Researcher: How does a nanobody hold on to a site where small alanines and a few larger nonpolar groups lie among charged side chains and loop backbone? The target is a thioredoxin-like fold domain-containing protein from Burkholderiales.

The target sequence is: MTTSALAARPAATLPVPASLPEYARAATARGEPLVVMVTLAGCAFCEVVRGHYLEPMLQRGEVVAVQLDMRDRRTPVQDWQGRPSTGYELARAWRVRVAPTLLFLDERGRELAERLEGMGVADFYGPYLEQRLAQARAQLRSRR

The starting nanobody is: EVQLVESGGGLVQAGGSLRLSCVASGIDVSKQNLAWYRQPPGNERDWVATIMGDSTSYADSVKGRFTVSRDNAKNTLYLQMNSLEPEDTATYYCWDLNTDIWGQGTLVTVSS

Predicted structure:
């Protein structure tokens, strides 16, 4: 197989979760954080984060990741209290001001590592992402 | 359109074995993070097992008795359940974490 013959890759996507607690439990049961990408439509750097970093890692089984649009007021998402919420309401509750923002959460929605916000880390996004994942994994192991 | 269909549930005596199947369409099982959950009658849904890449993990209550695996040629996720106990009685669901799609479930009843 020649690498030059690879088809154009489909547009990257992450699941939009019906339940944050279910995803967070699935992730932490394996010693992994739940990675929540807070995103916006039309955000070019969001597409970079999703397409170059998160979606390939998801496809390889290296992360548990979901996305929420910070302007979505309609799509229901179950929050940590079992109540219906939305990406808009959750982003406000997390005080997320910029897209993309990556949160690294435990099974109760607590942050296991410093979030990654916006384009401020664009030049070193890969290394910062790997550092945050390592920190989150270590936190989960130390709690056992 | 992603669809997951569980099968293989039924009535079995304690100490027995069953293999559950989750046949997928619209996704490639080899590329998904997949899990088995179960819901005992009148109770909340409990995690059973997860397969992510080549790694598997299990709830303490099933470790050593249950094995999760994939058959990529059949696009199917399996749960091999051995040494079944009455406490394993539940409806078993497969879940694709990459798409957030659940199957409809298959009932397992373990009698003493």
């Amino acid at each position: 197989m020649t690498t030059s013959a690879l088809a154009a890759r489909p547009a990257a996507t992450l699941p939009v979760p019906a339940s944050l607690p279910e995803y967070a439990r699935a992730a932490t049961a394996r010693g992994e954080p739940l990675v929540v990408m807070v995103t916006l439509a039309g955000c070019a750097f969001c597409e970079v984060v999703r397409g170059h970093y998160l979606e390939p890692m998801l496809q390889r089984g290296e992360v548990v990741a979901v996305q929420l649009d910070m302007r979505d007021r309609r799509t229901p998402v179950q929050d940590w209290q079992g109540r219906p919420s939305t990406g808009y309401e959750l982003a406000r509750a997390w005080r997320v001001r910029v897209a993309p923002t990556l949160l690294f959460l435990d099974e109760r929605g607590r942050e296991l590592a410093e979030r990654l916000e916006g384009m401020g880390v664009a030049d070193f996004y890969g290394p910062y992402l790997e550092q945050r994942l390592a920190q989150a994994r270590a936190q989960l192991r130390s709690r056992r | 359109e992603v669809q997951l269909v569980e099968s293989g549930g039924g009535l079995v005596q304690a100490g027995g074995s069953l293999r559950l199947s989750c046949v997928a369409s619209g996704i490639d099982v080899s590329k998904q993070n997949l899990a088995w959950y179960r819901q005992p009658p009148g109770n909340e849904r409990d995690w059973v097992a997860t397969i992510m890449g080549d790694s598997t993990s299990y709830a303490d209550s099933v470790k050593g008795r249950f094995t999760v695996s994939r058959d990529n040629a059949k696009n199917t996720l399996y749960l091999q359940m051995n040494s079944l106990e009455p406490e394993d009685t539940a409806t078993y669901y497969c879940w694709d974490l990459n798409t957030d799609i659940w199957g409809q479930g298959t009932l397992v009843t373990v009698s003493s």

Modeller: It has to cover the nonpolar surface while giving any buried polar group a partner. Every structure and outcome here is a computed prediction, not an experimental measurement. Numbering is sequential along each chain, with no antibody scheme.

At the start, the binder's CDR2 lies against target R30, and framework W47 rests on target A29. CDR3 covers target E22, Y23, A26 and L58 and reaches the backbone of A18. Each trial changes the incumbent, the best binder so far.

Researcher: What is the predicted impact of G to D at position 53 on binding strength?

Modeller: Predicted binding decreases, so the starting design remains the incumbent. This CDR2 glycine only grazes target R60 and G61, and with aspartate the complex has no reliable pose. The turn may need glycine's flexibility, or lack room for a charged group.

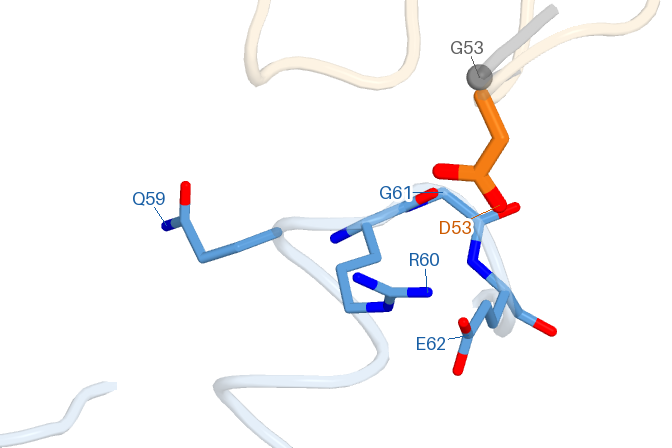
G to D at position 53, overlaid on the earlier pose near target Q59, R60, G61 and E62, with the old side chain gray, the new one orange and target residues blue. In every panel, a dashed line is a polar contact in that particular model; a bond that most other predictions lack is treated as absent in the text.

Researcher: Take D to I at position 28, K to R at position 31 and L to M at position 97 together. True or false: the variant is predicted to bind less tightly than the incumbent.

Modeller: False; it is predicted to bind far more tightly, and all three changes carry forward. In CDR1, position 28 has no steady contact either way, and position 31 still just brushes target Q59. In CDR3, M97 keeps leucine's backbone hydrogen bond and packing with target Y23, and adds target A26 and V64. A flexible, unbranched chain may fit that nonpolar patch better, though this trial cannot divide the credit.

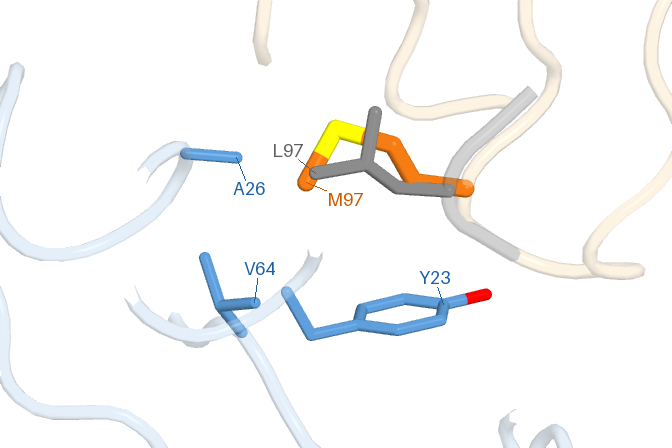
L to M at position 97, with target Y23, A26 and V64.

Researcher: Which direction does predicted affinity move with N to H at position 98?

Modeller: Sharply downward, and the incumbent stays. N98 in CDR3 sits against target L58, whereas the histidine variant finds no dependable placement. The ring may be too bulky there, or may disturb the loop that presents M97.

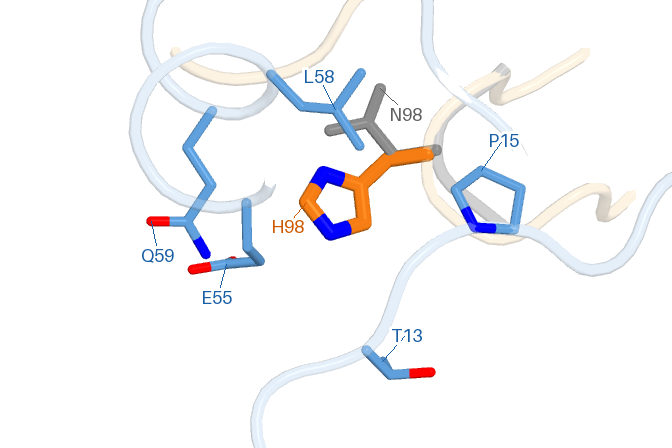
N to H at position 98, with target P15, E55, L58 and Q59.

Researcher: Say whether I to D at position 28 raises predicted binding.

Modeller: It doesn't; predicted binding is about flat, and I28 stays. Neither residue holds a contact with the target. Since this reverses one of the three earlier changes, isoleucine probably contributed little to that gain.

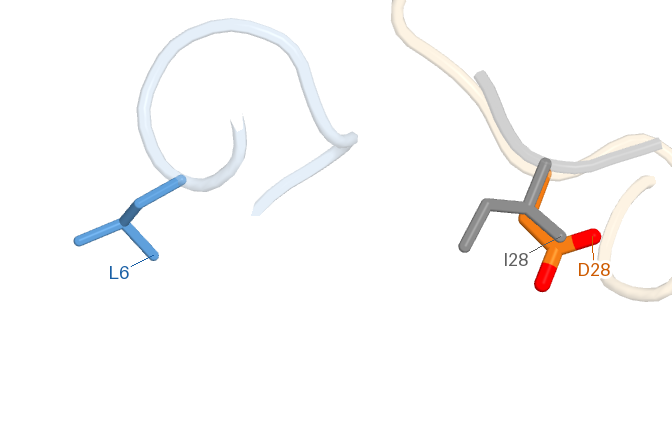
I to D at position 28, with target L6.

Researcher: Does G to I at position 26 tend to improve or spoil binding in the predictions?

Modeller: It spoils predicted binding badly and is dropped. G26 in CDR1 has no steady target contact, yet the variant loses a well-defined pose. Contacts don't explain this; perhaps the loop needs a backbone shape that isoleucine resists.

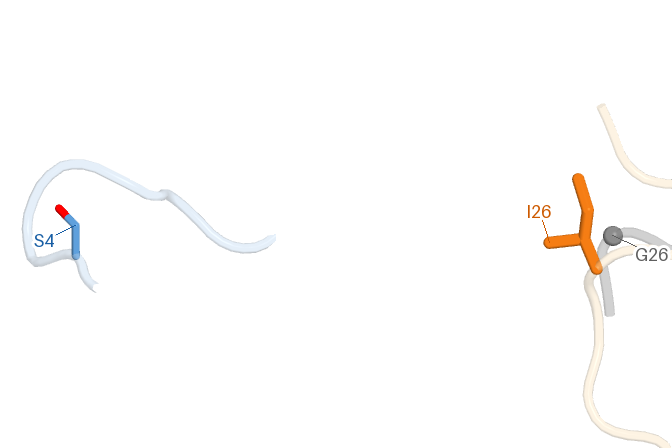
G to I at position 26, with target S4.

Researcher: Identify the predicted impact of I to D at position 28, Q to S at position 32 and N to L at position 98.

Modeller: Predicted binding strength falls steeply, and none is kept. Binder I28 and Q32 have no lasting contacts, N98 lies on target L58, and the variant has no trustworthy pose. The change at 28 is neutral alone, so suspicion falls on the other two. Leucine might seem a natural partner for L58, but its effect cannot be separated from serine's.

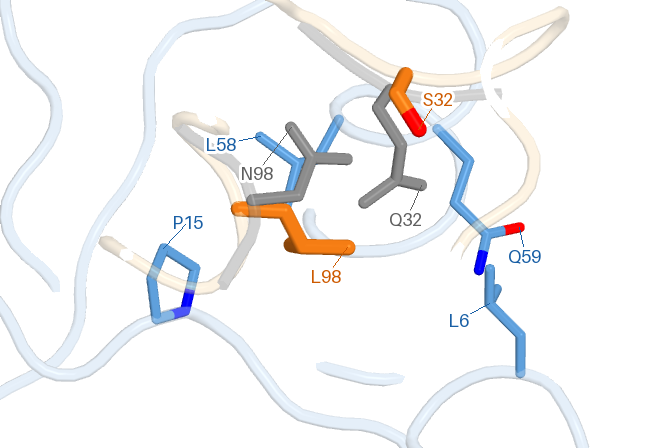
N to L at position 98 and Q to S at position 32, overlaid on the earlier pose near target L6, P15, L58 and Q59.

Researcher: True or false: T to I at position 50 weakens predicted binding.

Modeller: False; predicted binding is much tighter, and this becomes the incumbent. T50 in CDR2 touches target R30, while I50 spans both A26 and R30. Replacing a hydroxyl with more hydrocarbon plausibly suits alanine's methyl group and arginine's aliphatic stem.

The surroundings shift too. Binder N33 gains a hydrogen bond to the backbone of target L58 and binder W47 reaches target R25, while M97 loses its packing against target Y23 and A26.

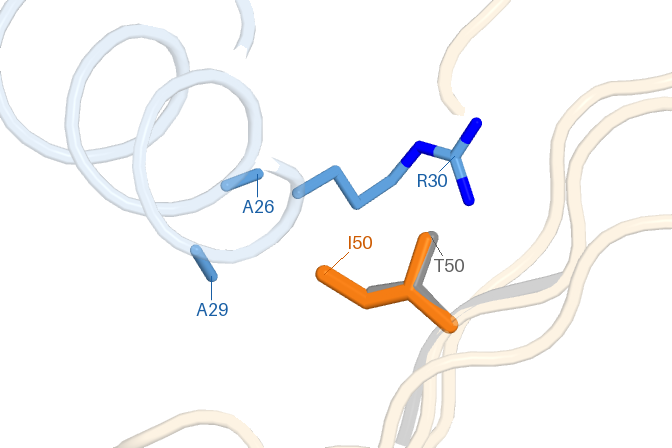
T to I at position 50, with target A26, A29 and R30.

Researcher: Which way does predicted affinity move with I to L at position 50?

Modeller: Downward, so I50 stays. Leucine still contacts target A26 and R30, but binder W47 loses target R25 and binder W95 loses target A26. Binder M97 regains A26, and binder Y37 trades packing on target E22 for a hydrogen bond to its backbone. The isomers are the same size, so shape probably matters: branching nearer the backbone may seat the neighbouring tryptophans better.

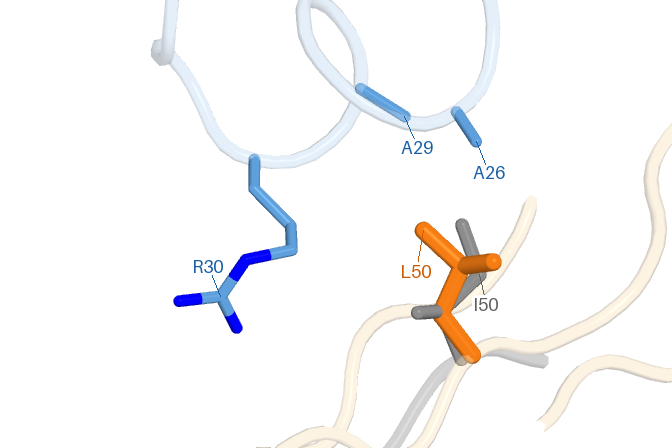
I to L at position 50, with target A26, A29 and R30.

Researcher: Say whether S to T at position 57 raises predicted binding.

Modeller: It does, and the variant takes over as incumbent. S57 in CDR2, which began with a hydrogen bond to target R30, by now only skims it. T57 makes that bond again, perhaps because its methyl group helps orient the hydroxyl. Binder S55 gains a backbone hydrogen bond to R30, binder M52 reaches target V63, and binder N33 switches its bond from the backbone of L58 to that of V63.

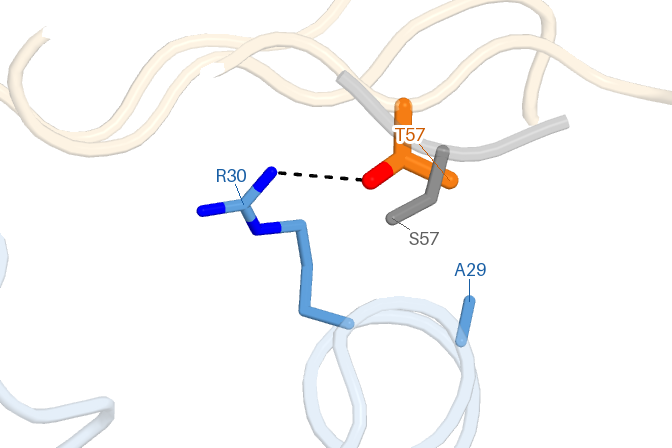
S to T at position 57, with target A29 and R30.

Researcher: Is R to K at position 31 expected to improve or spoil binding?

Modeller: It seems to do neither in the predictions, and R31 stays. Arginine brushes target Q59, and lysine brushes L58 and Q59. With the reversals at 28 and 31 both neutral, M97 is the likeliest source of the gain those three changes brought, though it is never tested alone.

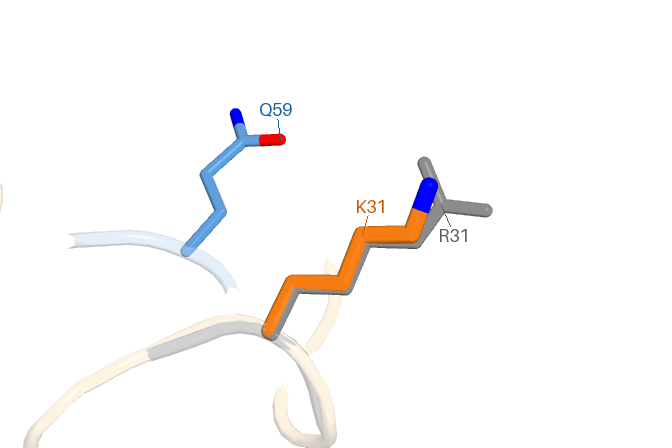
R to K at position 31, with target Q59.

Researcher: What is the predicted impact of N to R at position 33, M to E at position 52 and T to V at position 99?

Modeller: Predicted binding decreases greatly, and the incumbent stands. Binder N33 bonds to the backbone of target V63, binder M52 covers target R30, G61, V63 and V64, and binder T99 just meets target P15. The variant has no settled pose. Glutamate could put charge against the valines, and arginine could overfill asparagine's place, but neither effect is isolated.

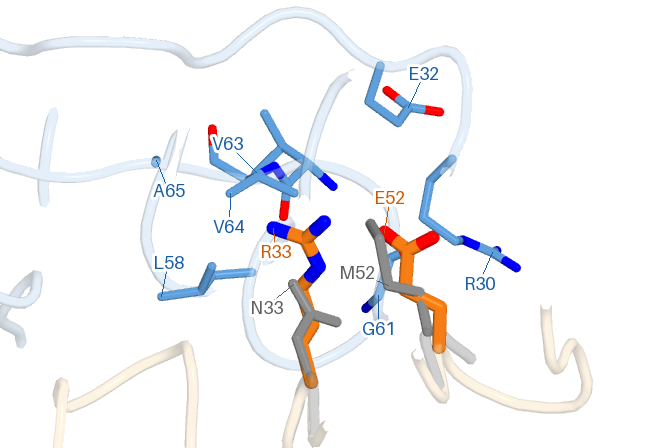
M to E at position 52 and N to R at position 33, overlaid on the earlier pose near target R30, L58, G61, V63 and V64.

Researcher: True or false: G to L at position 53, T to V at position 57 and N to Q at position 98 together give weaker predicted binding.

Modeller: True, predicted binding is weaker, and they are discarded. Binder L53 now contacts target Q59, and binder Q98 keeps target L58. V57 rests against target R30 but has no hydroxyl to bond with it. Binder S55 loses its backbone bond to R30, and binder N33 and M52 lose target V63, with N33 returning to L58. Binder D54 gains a salt bridge with R30 and contact with target G61, apparently too little compensation. The missing hydroxyl is a plausible cause, but any of the three may contribute.

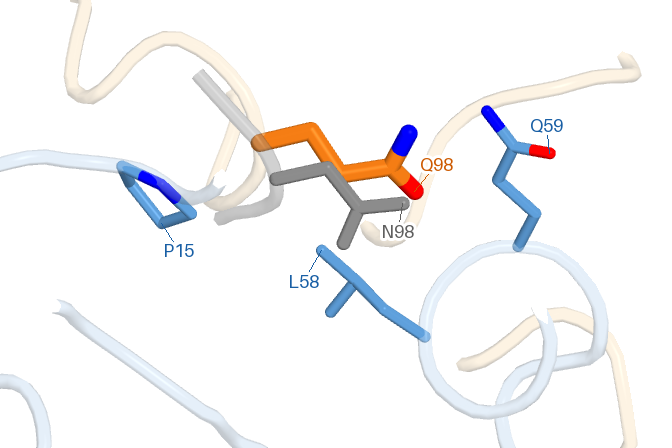
N to Q at position 98, with target P15, L58 and Q59.

Researcher: Where does predicted affinity go with I to E at position 50, T to E at position 56 and D to L at position 100?

Modeller: Far downward, and the incumbent is unchanged. Binder I50 covers target A26 and R30, and binder T56 grazes R30. D100 in CDR3 bonds to the backbone of target A18 and lies against Y23. No convincing pose survives. Acids near an arginine look attractive, but E50 may bury a charge, and leucine cannot make aspartate's side-chain bond. The blame cannot be apportioned.

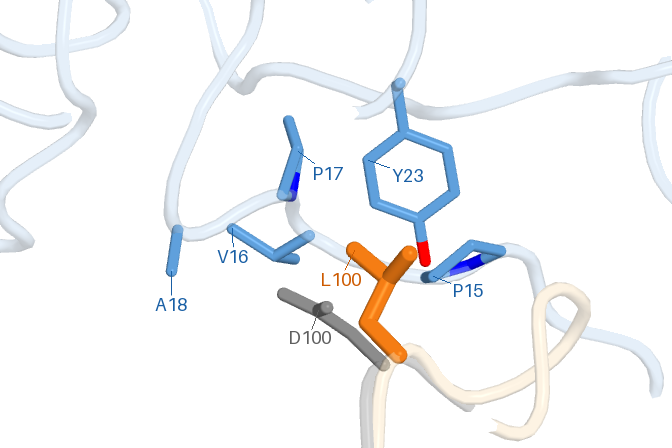
D to L at position 100, overlaid on the earlier pose near target P15, V16, P17, A18 and Y23.

Researcher: Say whether I to V at position 50, S to L at position 55 and D to E at position 96 raise predicted binding.

Modeller: They don't; they lower it greatly in the predictions and are not kept. Binder I50 contacts target A26 and R30, binder S55 bonds to R30 through both backbone and side chain, and binder D96 hardly meets target Y23. The variant's placement is uncertain. Valine may underfill the space, leucine removes a hydroxyl, and glutamate may disturb CDR3, but these are untested separately.

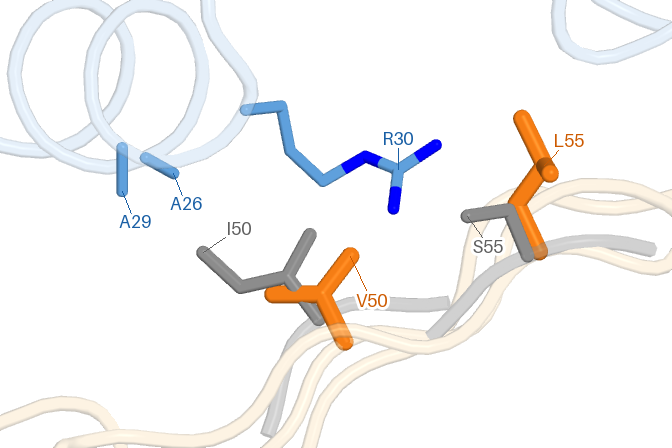
I to V at position 50 and S to L at position 55, overlaid on the earlier pose near target A26, A29 and R30.

Researcher: Does D to S at position 100 tend to improve or spoil predicted binding?

Modeller: It spoils predicted binding severely, so D100 stays. Serine still touches target Y23 but loses the hydrogen bond to the A18 backbone. Binder Y37 loses target E22, binder M52 loses target V63, and binder N33 slips from V63 back to L58. Aspartate probably anchors this edge by accepting a bond from a backbone amide that serine is too short to reach.

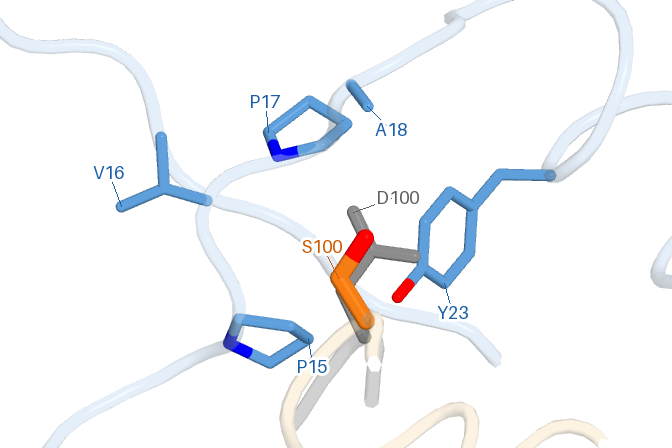
D to S at position 100, with target P15, V16, P17, A18 and Y23.

Researcher: Which design is best overall?

Modeller: The incumbent carrying I28, R31, I50, T57 and M97. It is predicted to bind far better than the start, with a confidently modelled interface.

Its sequence is: EVQLVESGGGLVQAGGSLRLSCVASGIIVSRQNLAWYRQPPGNERDWVAIIMGDSTTYADSVKGRFTVSRDNAKNTLYLQMNSLEPEDTATYYCWDMNTDIWGQGTLVTVSS

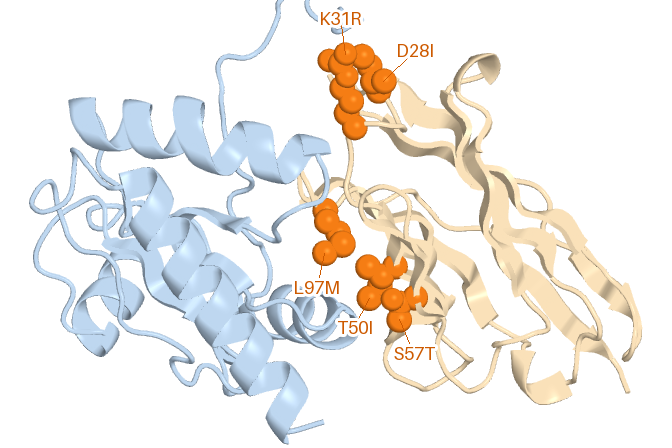
The final complex, with the target pale blue, the binder pale orange and side chains that differ from the start as orange spheres.

Researcher: What does this target want from a binder?

Modeller: The predictions favor a nonpolar centre with well-placed polar anchors. Isoleucine at binder position 50 covers target A26 and R30, M52 covers the stretch around V63 and V64, and M97 lies across Y23, A26 and V64. Hydroxyls at binder positions 55 and 57 bond to target R30, while binder N33 and D100 hold the target backbone at V63 and A18.

The framework contributes in the model too, though it is never varied. Binder R45 and D46 form salt bridges with target E22 and R25, and binder Y37, W47 and W102 join CDR3's W95 along that helix.

The predictions also favor keeping glycine at binder positions 26 and 53 and asparagine at 98, while 28 and 31 tolerate the alternatives tried. They argue against leucine at 50, histidine at 98 and serine at 100. Less certainly, since those changes come in groups, they discourage putting charge into the nonpolar centre or removing the hydroxyls around target R30.